User: The site on this Eubacteriaceae thioredoxin features a loop phenylalanine, flanked by helices and strands. How does a nanobody meet it?
Target: MKQFRDISDIKEAICQDNFFILVFSSSNCNVCISVKENIQHLLNKYPYLNFYQVPIDELPAASGDFLVFTVPTVALFHQGKEVYRASRFIPFKELEDKILFYNENL
Starting nanobody: QVQLVESGGGLVQAGGSLKVSCAASGRDLIIISMAWFRQAPGKEREFVSGIDEGGFRKYADSVKGRFTISRDNTKNTVSLQMDSLKPEDTAVYYCAALVREEIYDRVPLSKIYWGQGTQVTVSS

The predicted pose of the binder on its target:
Amino acid sequence: MKQFRDISDIKEAICQDNFFILVFSSSNCNVCISVKENIQHLLNKYPYLNFYQVPIDELPAASGDFLVFTVPTVALFHQGKEVYRASRFIPFKELEDKILFYNENL
Amino acid sequence: QVQLVESGGGLVQAGGSLKVSCAASGRDLIIISMAWFRQAPGKEREFVSGIDEGGFRKYADSVKGRFTISRDNTKNTVSLQMDSLKPEDTAVYYCAALVREEIYDRVPLSKIYWGQGTQVTVSS
């Protein structure tokens, strides 16, 4: 999972990617550890889907740019548009259903 | 169409207080997050404060302890109580909202909407 240290690099990568997930996290978030483990399972299942980690404690401007005020938060983007978001307790079955839906409706 | 309308801006003396509010209107409106940004002359727009649907709040360091964000989900309104105002707080304050829309054959989409802004001027 790629980790960014500059918000402009996140925005540039997003502009070039048609189908991806942002994972908003922080270093002081124990729930974020289990969410990252579940994301790793999804990465193994869908290797063509890009996952980007956004550490909002290191990149506080990202909270404003994406309107993310709690962690963990996952956001799914399809063709530059946010089509799914979940915070705190991530329903991974629902997330995977959205991944499959948008992959089939390219 | 979603519309955001700010109110409550004005002129205030340094050390004073002011409250700005923003009301969102639209058909079948589902608001995920609401936030305040500000832009001073010659500067880039900057994040001030935000609040999500669960009530989790975030503040820019420059306003922590002085500003308080609140949200009324029944009226789709976000407010910013600004205390201990400084001349550096002078800016146009913009409301933003992340709105979930159902577009085109029930495909959900989230989009950020912006208000027109309200001027806050803090005189020394």

Reply: Structures and binding effects here are all computed, not measured. Numbering is sequential along each chain, not antibody-style. That phenylalanine, target Phe69, lies against binder Ser33, Phe47 and Lys58, while CDR3 reaches target Leu67 and the strand around Glu82.

User: With I32T, S33R, K58M and V107L, would the binder hold on more firmly?

Reply: No, far less firmly, by prediction. Binder Ser33 and Lys58 border target Phe69 in the parent sequence, so arginine may crowd it, but no reliable complex emerges to check.

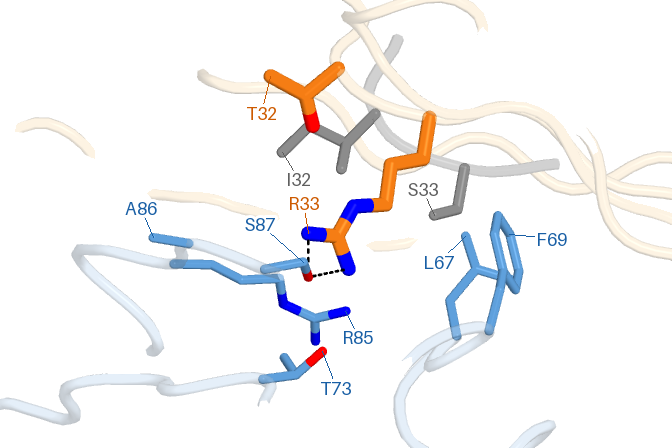
S33R and I32T near target Leu67, Phe69 and Arg85, with old side chains gray, new ones orange and target residues blue. Only one of the repeated predictions is pictured each time, with dashes for its possible hydrogen bonds; some don't hold up in repeat predictions, and the text doesn't count them.

User: How would P108G and L109V change engagement?

Reply: Predicted engagement strengthens, making this the parent sequence. Binder Val109 retains leucine's contact with target Lys81. Binder Arg100 gains a hydrogen bond to the target's Val83 backbone, while binder Val107 leaves target Tyr102. Exchanging rigid proline for glycine may let CDR3 resettle.

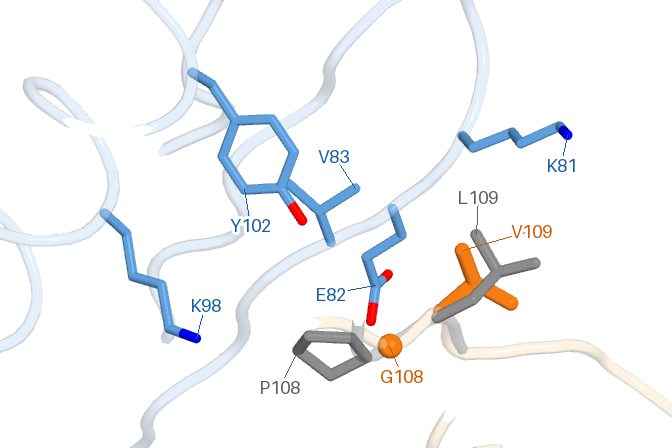
L109V and P108G beside target Lys81, Glu82 and Val83.

User: Would M34S, G50Y, F56K and R106I be worth keeping?

Reply: No, predicted binding declines sharply, with no dependable placement. In CDR2, lysine would replace a ring resting on target Thr70 and Arg88, possibly repelling that arginine.

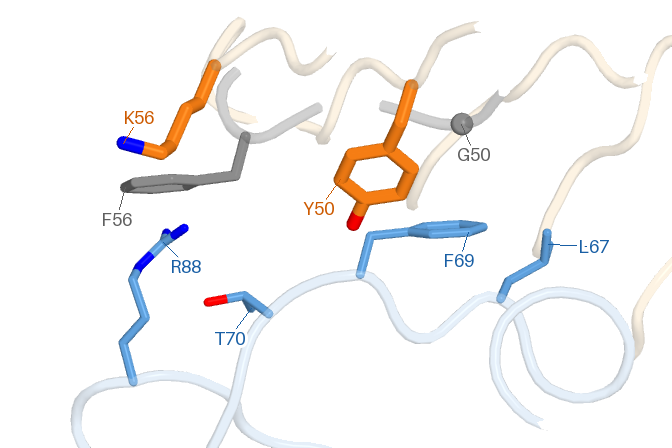
G50Y and F56K near target Phe69, Thr70 and Arg88.

User: How does G50M with L98M stack up against the parent sequence?

Reply: Far behind in the predictions, and its position is uncertain. Binder Gly50 grazes target Phe69, perhaps leaving little room, while CDR3's Leu98 sits against target Leu67 and Arg85. Either mutation could be responsible.

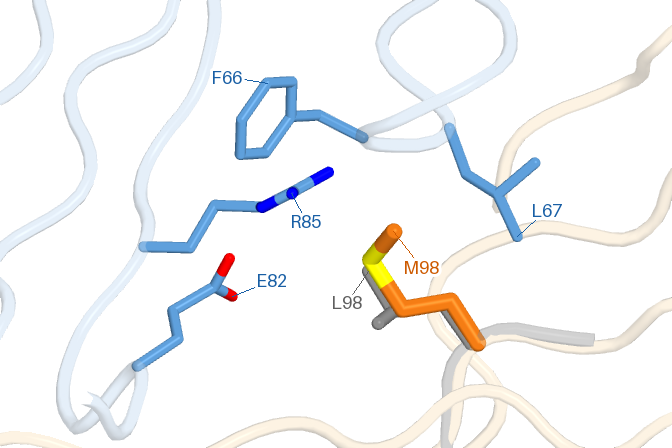
L98M, overlaid on the parent's pose, near target Leu67 and Arg85.

User: Would L98E and V107A give a firmer hold?

Reply: No, a much looser one is expected, with no trustworthy docking. Glutamate might pair with target Arg85, but puts charge beside greasy Leu67; alanine offers target Phe101 less surface than valine.

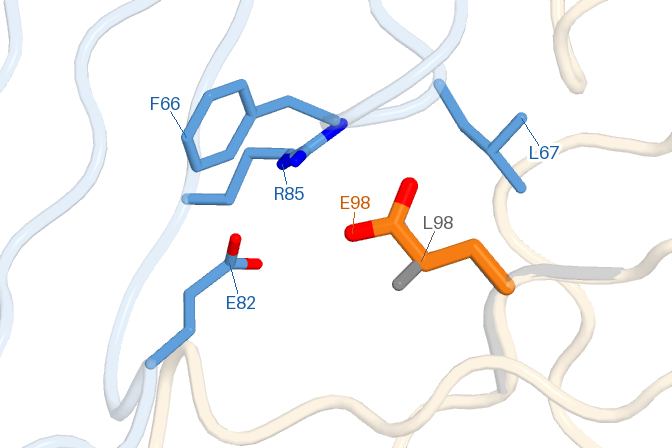
L98E, overlaid on the parent's pose, near target Leu67 and Arg85.

User: What do G50L, I51T, G108L and I112V do to engagement?

Reply: They greatly weaken modelled engagement, leaving the arrangement unresolved. Both glycines lie close to the target, so leucines may not fit, and shortening binder Ile112 could uncover target Leu67.

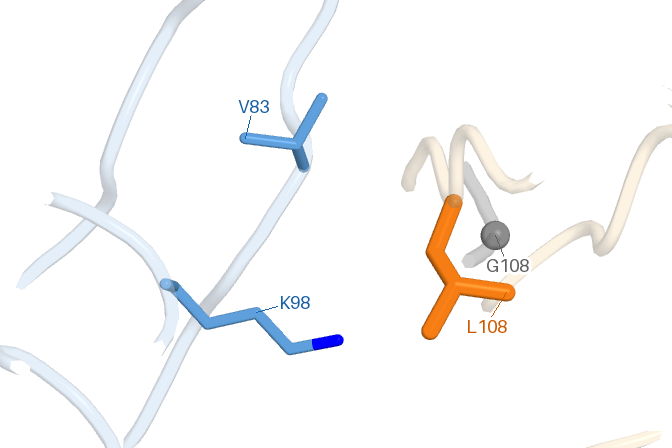
G108L near target Val83 and Lys98.

User: Are D52Y, G54D, V107S and S110I worth adopting?

Reply: Yes, predicted binding improves, and this becomes the parent sequence. In CDR2, Tyr52 spreads over target Phe69, Thr70, Ser87 and Arg88, hydrogen-bonding to the threonine and serine, where aspartate hardly reached. Binder Asp54 adds a salt bridge to Arg88.

In CDR3, Ser107 trades packing on target Phe101 for a hydrogen bond to Lys98. Binder Ile110 loses serine's side-chain bond to target Glu82, keeps the backbone pairing and adds contact with Tyr84 and Arg85. Framework Arg45 also pairs with target Asp65. No single mutation can take the credit.

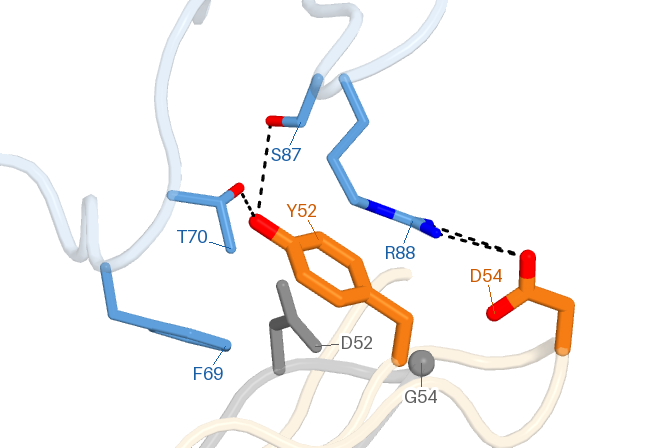
D52Y and G54D with target Phe69, Thr70, Ser87 and Arg88.

User: Where does the A35V, Y52V, F56Q, A97L variant stand?

Reply: Far behind, as computed, and the binder shifts. Its Val52 retains only target Phe69, losing tyrosine's hydrogen bonds, and its Gln56 merely brushes Arg88. Removing both rings probably strips this patch of cover.

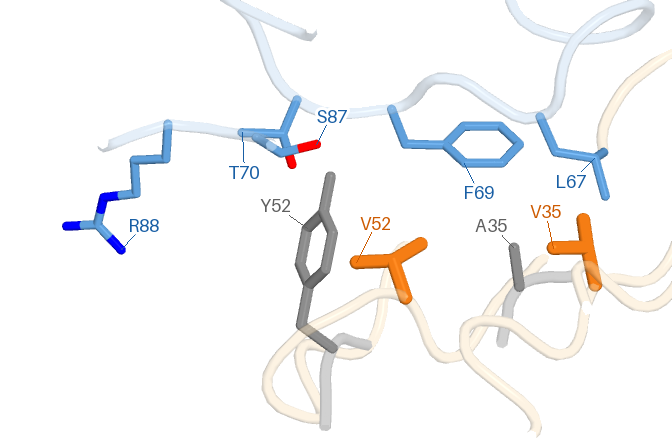
Y52V and A35V near target Phe69, Thr70 and Ser87.

User: Would G50R, Y52R, L98I and I110Y tighten the grip?

Reply: No, the predicted grip is far weaker, without a credible binding mode. The new arginines may crowd target Phe69 and bring positive charge near Arg88.

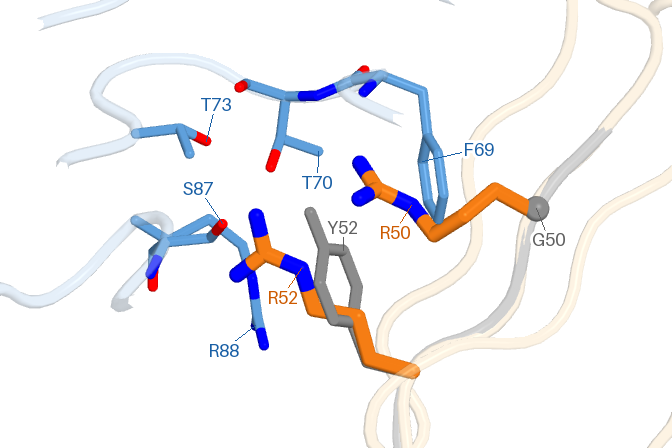
Y52R and G50R, overlaid on the parent's pose, near target Phe69 and Arg88.

User: How would A35G, D54L, F56L and S107T affect engagement?

Reply: It weakens greatly in the model. Binder Gly35 nearly releases target Phe69, Leu54 forfeits the salt bridge to target Arg88, and Leu56 loses target Thr70. Binder Thr107 swaps the bond to target Lys98 for contact with Phe101 and Tyr102, apparently too little compensation.

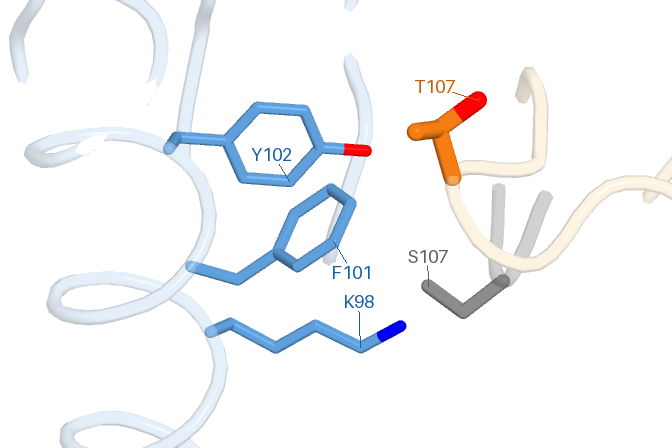
S107T among target Lys98, Phe101 and Tyr102.

User: Should S33Q, G50E, S107Y and G108V be kept?

Reply: No, expected binding falls steeply despite new hydrogen bonds, including binder Glu50 to target Thr70 and binder Tyr107 to target His78. Binder Tyr52 loses target Phe69, and the salt bridge to target Asp65 disappears, suggesting the larger residues disturb the fit.

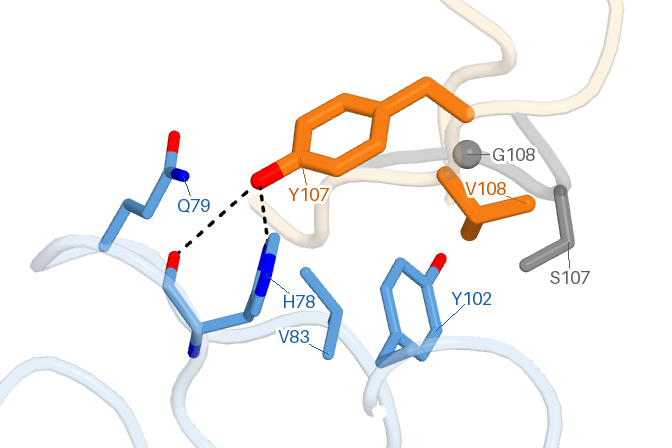
S107Y and G108V near target His78 and Tyr102, with the old binder overlaid on the new pose.

User: How does G50R, Y52S, D54E and S107G compare?

Reply: It trails badly in prediction, with no convincing complex. Glutamate preserves the charge facing target Arg88, but serine cannot match tyrosine's reach, and arginine may crowd target Phe69.

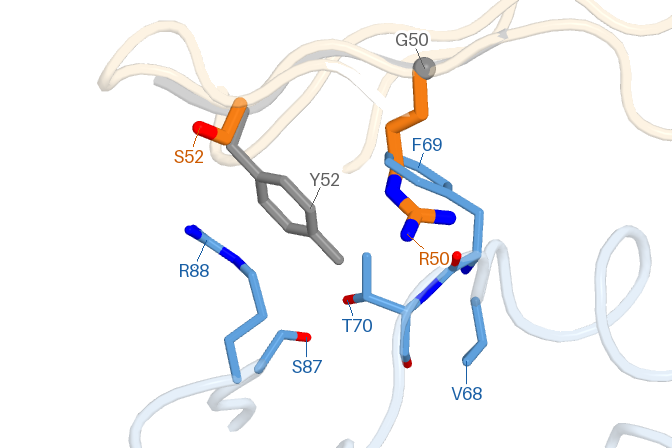
Y52S and G50R, overlaid on the parent's pose, near target Phe69 and Thr70.

User: Would I110P and I112T make the binder hold more firmly?

Reply: No, the computed hold is much weaker and its geometry uncertain. Proline lacks a backbone NH, so it probably disrupts pairing with target Glu82. Threonine brings polarity where isoleucine covers target Phe66 and Leu67.

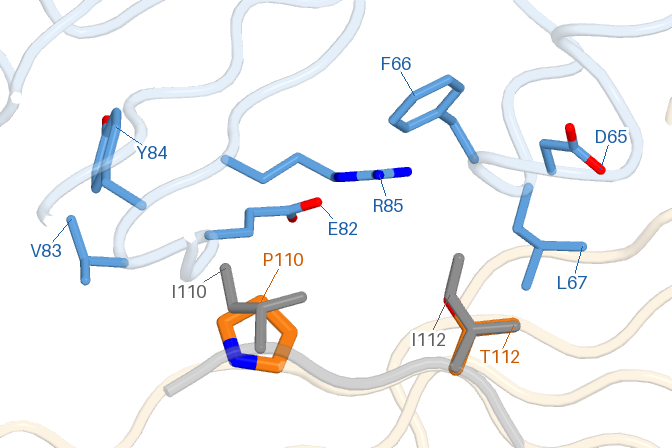
I110P and I112T near target Phe66, Leu67 and Glu82.

User: How would A96V and I110Y alter engagement?

Reply: Predicted engagement is about unchanged, so the parent sequence stays. Valine touches target Leu67 as alanine does. Tyrosine preserves the backbone pairing and isoleucine's contacts, adding target Val83, so this position seems to tolerate bulk.

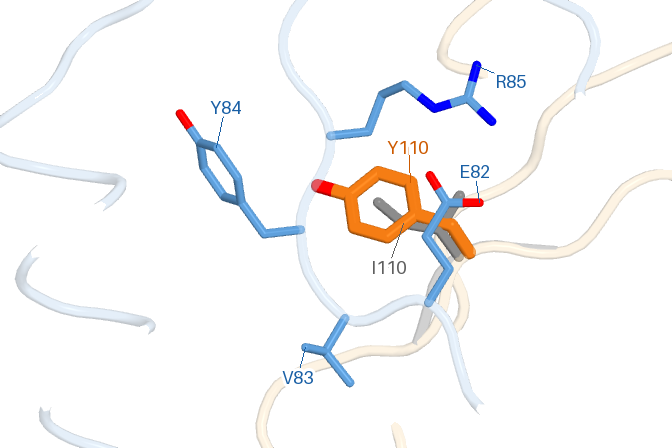
I110Y along target Glu82, Val83, Tyr84 and Arg85.

User: Would M34F, G50L, Y52A and F56D be worth keeping?

Reply: No, modelled binding drops heavily. Binder Asp56 gains a salt bridge to target Arg88, and binder Leu50 meets Phe69, but binder Ala52, Ser33 and Ala35 lose their contacts. Charge pairing apparently cannot offset the lost packing here.

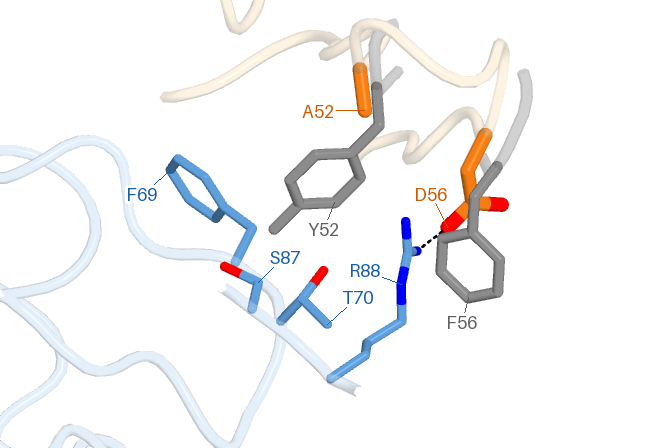
Y52A and F56D near target Phe69, Thr70 and Arg88.

User: How does S33R, Y52V, K58I and I110Y stack up?

Reply: Behind, according to prediction. Binder Arg33 hydrogen-bonds to target Ser87 and the Leu67 backbone, but approaches like-charged Arg85. Binder Ile58 adds target Thr70, while Val52 surrenders nearly all of tyrosine's contacts. Since I110Y is tolerated alongside A96V, the cost probably lies elsewhere.

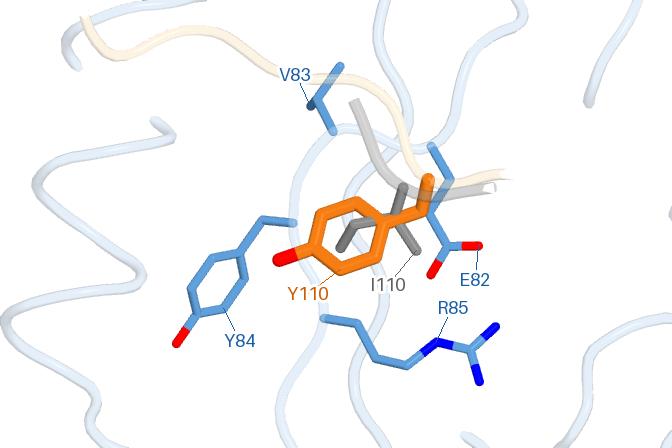
I110Y beside target Glu82, Val83 and Tyr84.

User: With S33G and L98I, would the hold be firmer?

Reply: No, it is predicted to be less firm. Glycine removes CDR1 contact with target Phe69, and isoleucine leans on target Leu67 instead of Arg85. The framework's salt bridge to target Asp65 also goes, suggesting that small changes here unsettle distant contacts.

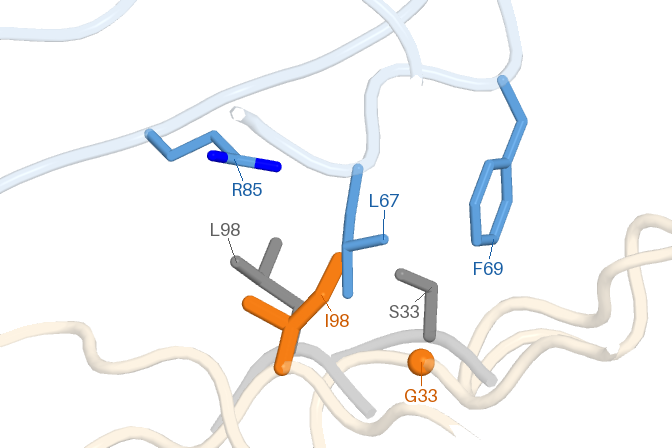
L98I and S33G near target Leu67, Phe69 and Arg85.

User: Which design is best overall?

Reply: The one carrying D52Y, G54D, V107S, P108G, L109V and S110I, with a confidently modelled interface and predicted binding far above the start.
Final nanobody: QVQLVESGGGLVQAGGSLKVSCAASGRDLIIISMAWFRQAPGKEREFVSGIYEDGFRKYADSVKGRFTISRDNTKNTVSLQMDSLKPEDTAVYYCAALVREEIYDRSGVIKIYWGQGTQVTVSS

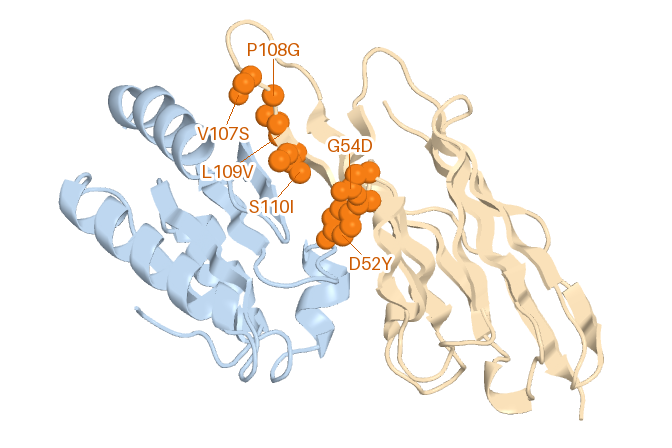
The whole final complex, target pale blue and binder pale orange, with side chains differing from the start as orange spheres.

User: What does this target want from a binder?

Reply: The predictions favor surrounding target Phe69 with small binder residues, Ser33, Ala35 and Gly50, beside larger Phe47 and Tyr52. Toward target Thr70 and Arg88, they favor a hydrogen-bonding aromatic at binder position 52, another ring at 56 and an acid at 54.

Target Leu67 and Arg85 suit nonpolar cover from binder Phe37, Leu98 and Ile112. Binder position 110 suits isoleucine or tyrosine, with its backbone paired to target Glu82. At the edges, binder Arg45 and Ser107 supply polar partners for target Asp65 and Lys98.

The predictions discourage enlarging binder Gly50 or Gly108, replacing Tyr52 or Leu98, putting proline at 110, and adding positive charge near the target's arginines. These mutations all come in combinations, so each warning is an inference.